Biochemist: The target is an inclusion body protein from Alteromonadales, or possibly one domain of it.

Target sequence: MSYSVNSEEWHTNNKPDNSNTFQGSSGEFGAMIFMTTDSQKMLDNWEAPTPGYHILPSENVEKGQPIEALVLFSGCSANADGNCIAEVDYQILKPDGSIYAEYKNTELWKNKPALPKGQLGLAIDRVGLIAEDNNPIGVYKVTCVVKDLVSNNKFFIYSSFKVNEANKQINKDT

Starting minibinder, 76 residues: MKLLKAKAKREIDEDGNIYFIINATFEDEDGEEVEEEYEIYDVLYDGRILATIIEDLDGNVWALVMRKVGDEYELI

Where does the binder sit?

Structural biologist: Its strands pair with the target's backbone at His11 and at Tyr53 and Ile55, while its side chains reach the target's Trp10 and the loop around Gly118. Every structure here, and every gain, loss or tie, is computed rather than measured.

Biochemist: The first step mutates binder Ile49, a strand residue resting on target Trp10. Is I49F predicted to strengthen or weaken binding?

Structural biologist: Predicted to strengthen it. Phe49 keeps that contact and reaches target Lys117 and Gly118, so the ring probably bridges two loops. This variant becomes the reference, the best design so far, on which the next mutation is made and judged.

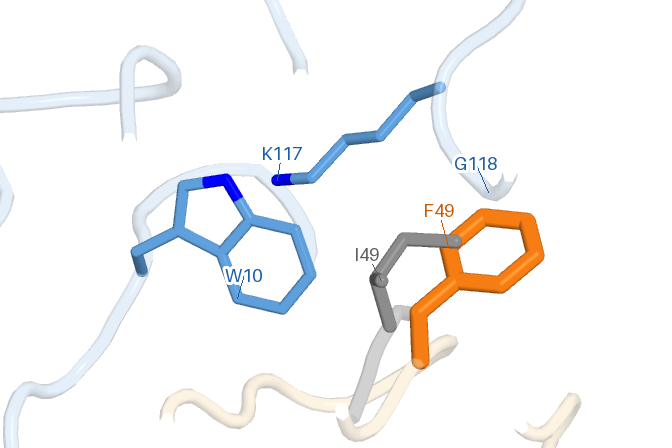
I49F, with the old side chain gray, the new one orange, and target Trp10, Lys117 and Gly118 blue. The close-ups each come from a single predicted structure, whose polar contacts are dashed; the text goes by what most predictions agree on, which may be fewer bonds.

Biochemist: Binder Val65, on the next strand, touches target Gly118 and Leu120. Is V65A going to bind worse?

Structural biologist: No, far better in the prediction, and it becomes the reference. Ala65 touches only Leu120, while binder Trp62 gains contact with target Tyr53. A smaller side chain may let the strand settle closer.

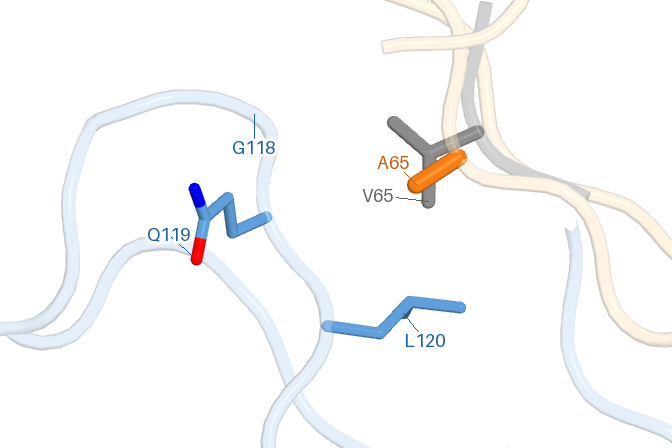
V65A beside target Gly118, Gln119 and Leu120.

Biochemist: Binder Ala63 pairs its backbone with target Tyr53 and lies against Ile55. Is binding impaired by A63V?

Structural biologist: Yes, predicted binding is impaired, so Ala63 stays. Valine adds contacts with target Phe34 and Leu72, but hydrogen bonds to target Asn13 and Lys15 disappear elsewhere. The extra bulk may shift the binder.

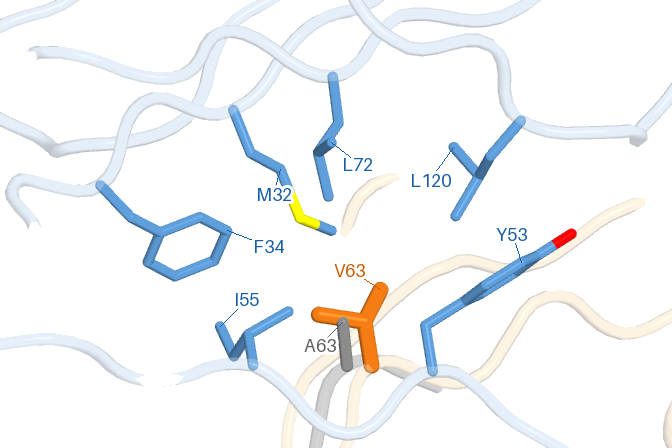
A63V among target Phe34, Tyr53, Ile55 and Leu72.

Biochemist: Binder Phe49 spans target Trp10, Lys117 and Gly118. Should F49Q strengthen or weaken binding?

Structural biologist: It is predicted to weaken it greatly. Glutamine reaches the same residues and even hydrogen-bonds to the Gly118 backbone, but a polar amide is probably a poor substitute for a ring against tryptophan. Phe49 stays.

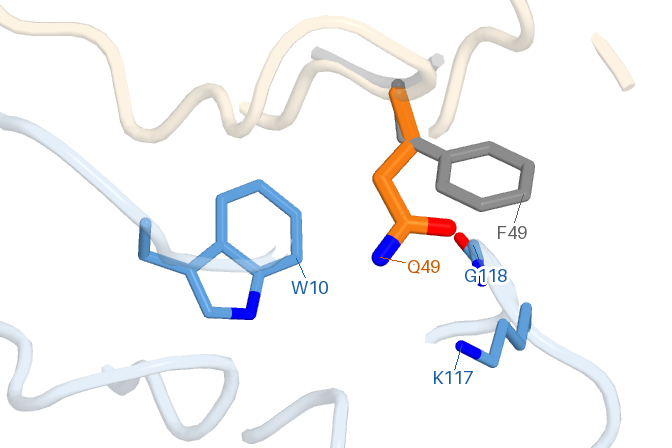
F49Q with target Trp10, Lys117 and Gly118.

Biochemist: Asp46, in a binder loop, touches target Glu9. Will D46N bind worse?

Structural biologist: No, it is expected to bind better, and becomes the reference. Asn46 lies along target Ser7 through Trp10 and hydrogen-bonds to the Glu8 backbone. The amide likely helps by offering a hydrogen-bond donor and removing a negative charge beside the glutamates.

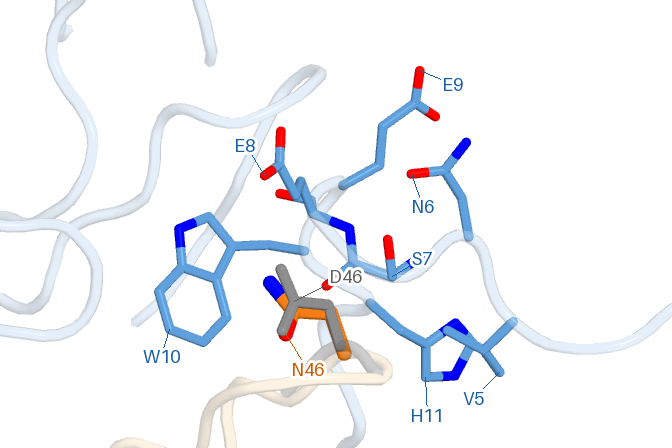
D46N alongside target Ser7, Glu8, Glu9 and Trp10.

Biochemist: With binder Asn46 bonded to that target loop, is binding impaired by N46I?

Structural biologist: Yes, severely in the model, so Asn46 remains. Isoleucine still touches target Glu8 through Trp10, but its side chain cannot hydrogen-bond, and binder Gly47 loses its pairing with target Ser7. This spot seems to suit a neutral, polar group.

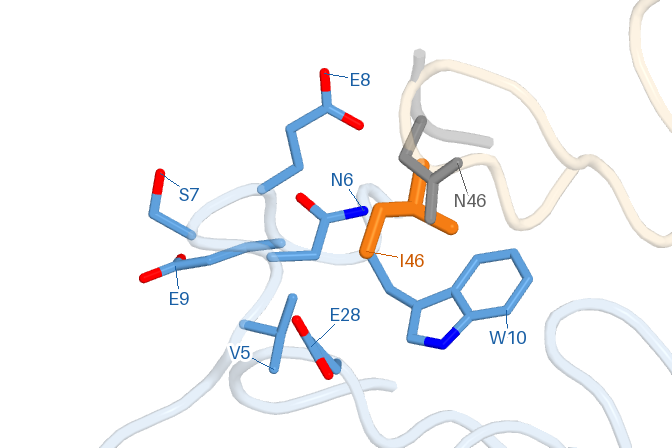
N46I near target Ser7, Glu8, Glu9, Trp10 and Glu28.

Biochemist: Binder Val61 pairs with the backbone of target Ile55 and touches both it and Pro57. Does V61A strengthen or weaken binding?

Structural biologist: Neither; predicted binding stays about the same. Alanine preserves those contacts, suggesting that valine's extra carbons add little. The reference keeps Val61.

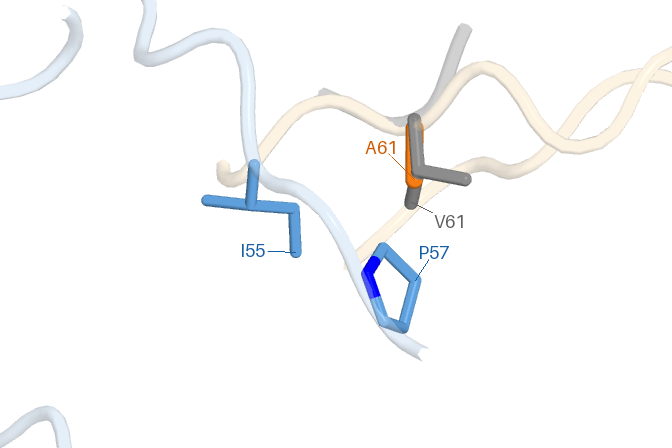
V61A next to target Ile55 and Pro57.

Biochemist: The next step returns to binder Ala63, by target Tyr53 and Ile55. Is A63I going to bind worse?

Structural biologist: Yes, worse by prediction, and it is dropped. Isoleucine keeps the backbone pairing and reaches target Leu72, but binder Ile53 loses contact with target Ile55. As with valine, a branched side chain may crowd this position.

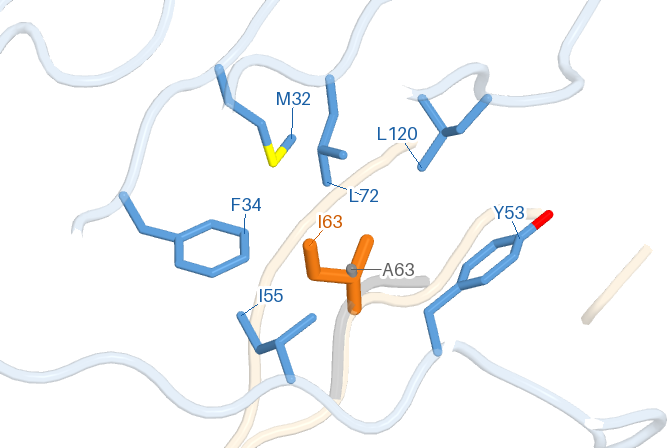
A63I amid target Tyr53, Ile55 and Leu72.

Biochemist: Binder loop residue Asp42 hydrogen-bonds to the backbone of target Lys15 and touches Phe22. Is binding impaired by D42Q?

Structural biologist: No, predicted binding is preserved. Glutamine retains the Phe22 contact without the hydrogen bond, which may therefore matter little. The reference is unchanged.

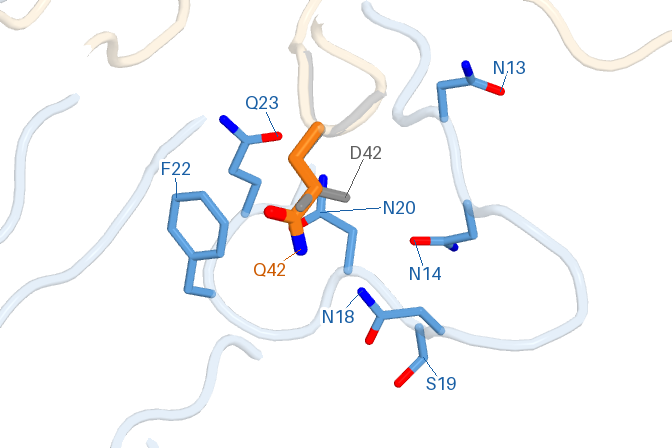
D42Q near target Asn13, Asn14 and Phe22.

Biochemist: And D42E, replacing the same aspartate by target Lys15 and Phe22: stronger or weaker?

Structural biologist: Neither; computed binding is about level, and Asp42 stays. Glutamate trades the backbone bond for a salt bridge with Lys15, perhaps an even exchange.

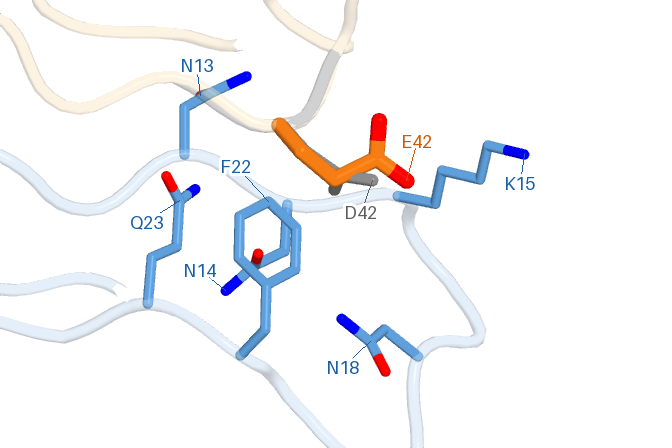
D42E with target Lys15 and Phe22.

Biochemist: Binder Ile53, on a strand, meets target Met32 and Ile55. Will I53F bind worse?

Structural biologist: No, about equally in the prediction. The ring also reaches target Phe22 and Leu72, and the contacts don't explain why that brings no gain. The reference retains Ile53.

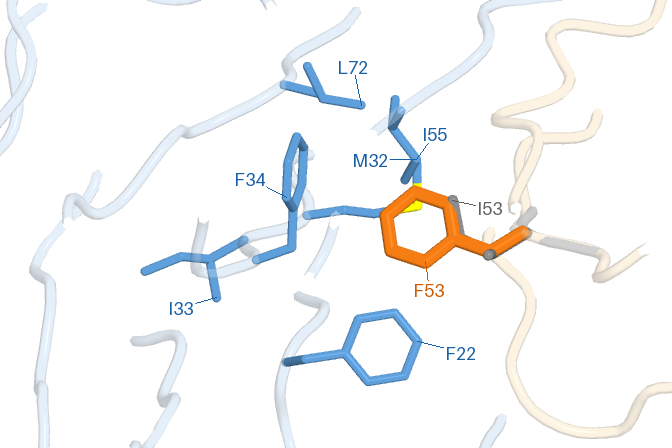
I53F among target Phe22, Met32, Ile55 and Leu72.

Biochemist: Binder Ala65 sits against target Leu120. Does A65T impair binding?

Structural biologist: Yes, modelled binding falls sharply, so Ala65 stays. Threonine keeps that contact and hydrogen-bonds to the backbone of target Gly118, but it is branched like valine and probably brings back the crowding.

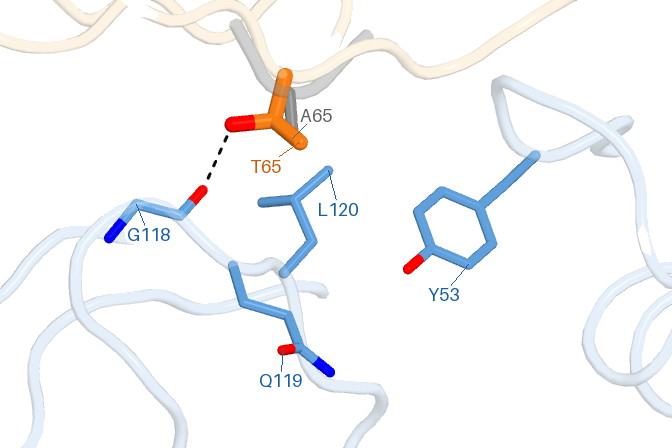
A65T beside target Gly118 and Leu120.

Biochemist: Binder Tyr45, on a strand, pairs with the backbone of target His11 and lies over His11 and Asn13. Is Y45D predicted to strengthen or weaken binding?

Structural biologist: Predicted to weaken it, so Tyr45 remains. The pairing survives, but the ring's contacts go, as do hydrogen bonds from binder Ile18 and Tyr41 to target Asn13. The ring may hold that asparagine in place.

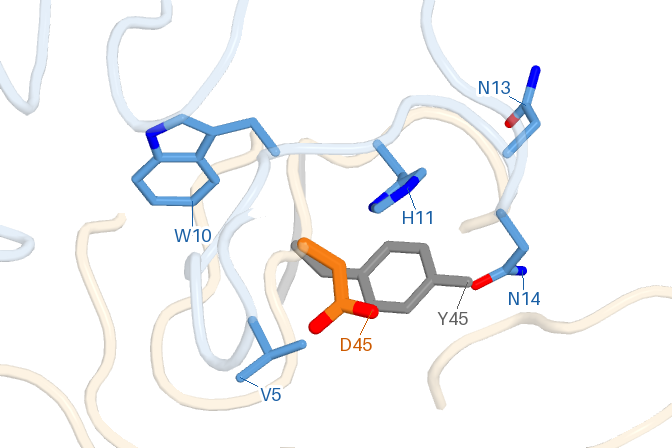
Y45D facing target His11 and Asn13.

Biochemist: Its neighbor, binder Leu44, nestles among target Trp10, Thr12, Gln23 and Gly30. Is L44S going to bind worse?

Structural biologist: Yes, it is expected to, and Leu44 is kept. Serine still touches Trp10 and hydrogen-bonds to Thr12 and Gln23, which apparently cannot replace leucine's nonpolar bulk.

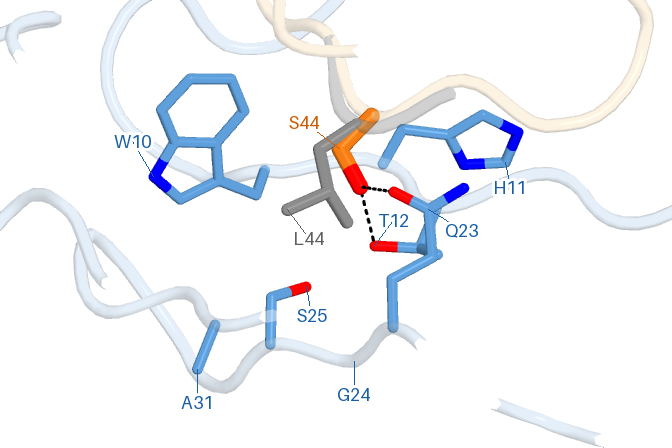
L44S with target Trp10, Thr12 and Gln23.

Biochemist: Back at binder Ala65, against target Leu120, is binding impaired by A65K?

Structural biologist: Yes, the predicted loss is large, and the reference stands. Lysine reaches target Trp10 and hydrogen-bonds to Ser74 and the Gly118 backbone. Fitting a long, charged side chain into a tight space likely costs more than those contacts return.

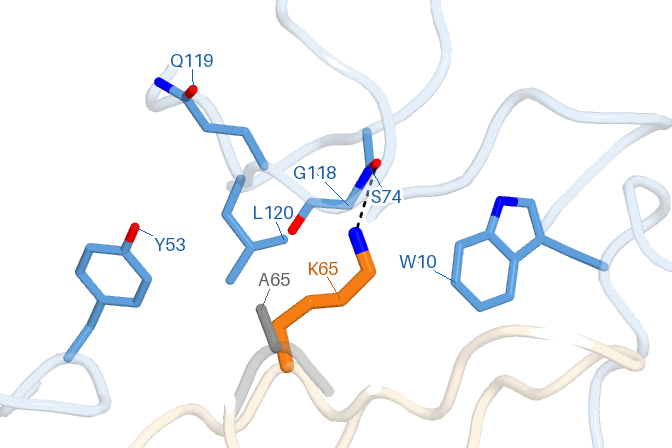
A65K among target Trp10, Ser74, Gly118 and Leu120.

Biochemist: Which design comes out best overall?

Structural biologist: The D46N/I49F/V65A variant, predicted to bind far better than the start, with a confidently modelled interface.

Final sequence: MKLLKAKAKREIDEDGNIYFIINATFEDEDGEEVEEEYEIYDVLYNGRFLATIIEDLDGNVWALAMRKVGDEYELI

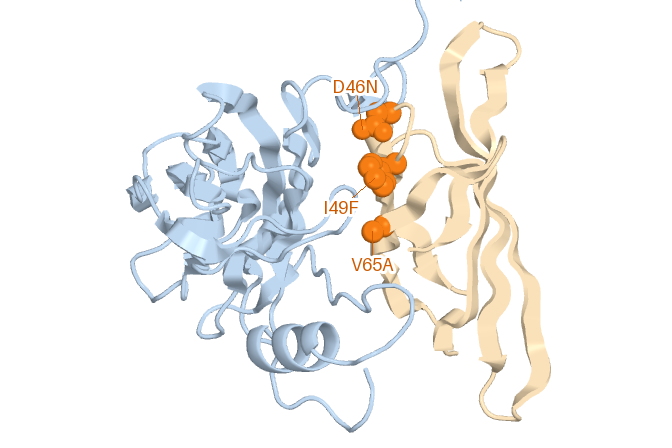
The whole final complex, with the target pale blue, the binder pale orange and the D46N/I49F/V65A side chains as orange spheres.

Biochemist: What does this target want from a binder?

Structural biologist: The predictions favor binder strands that pair with the target backbone at His11, Asn13, Tyr53 and Ile55. On that framework, they favor an aromatic ring at binder position 49 between target Trp10 and the Gly118 loop, nonpolar leucine at 44, tyrosine at 45, and a neutral amide at 46 beside the target's glutamates. Binder positions 63 and especially 65 do best as alanine, while 42, 53 and 61 tolerate the mutations tried.

They disfavor added bulk at binder positions 63 and 65, an acidic or greasy side chain at 46, and trading the packing at 44, 45 or 49 for a smaller polar group, even one that adds a hydrogen bond.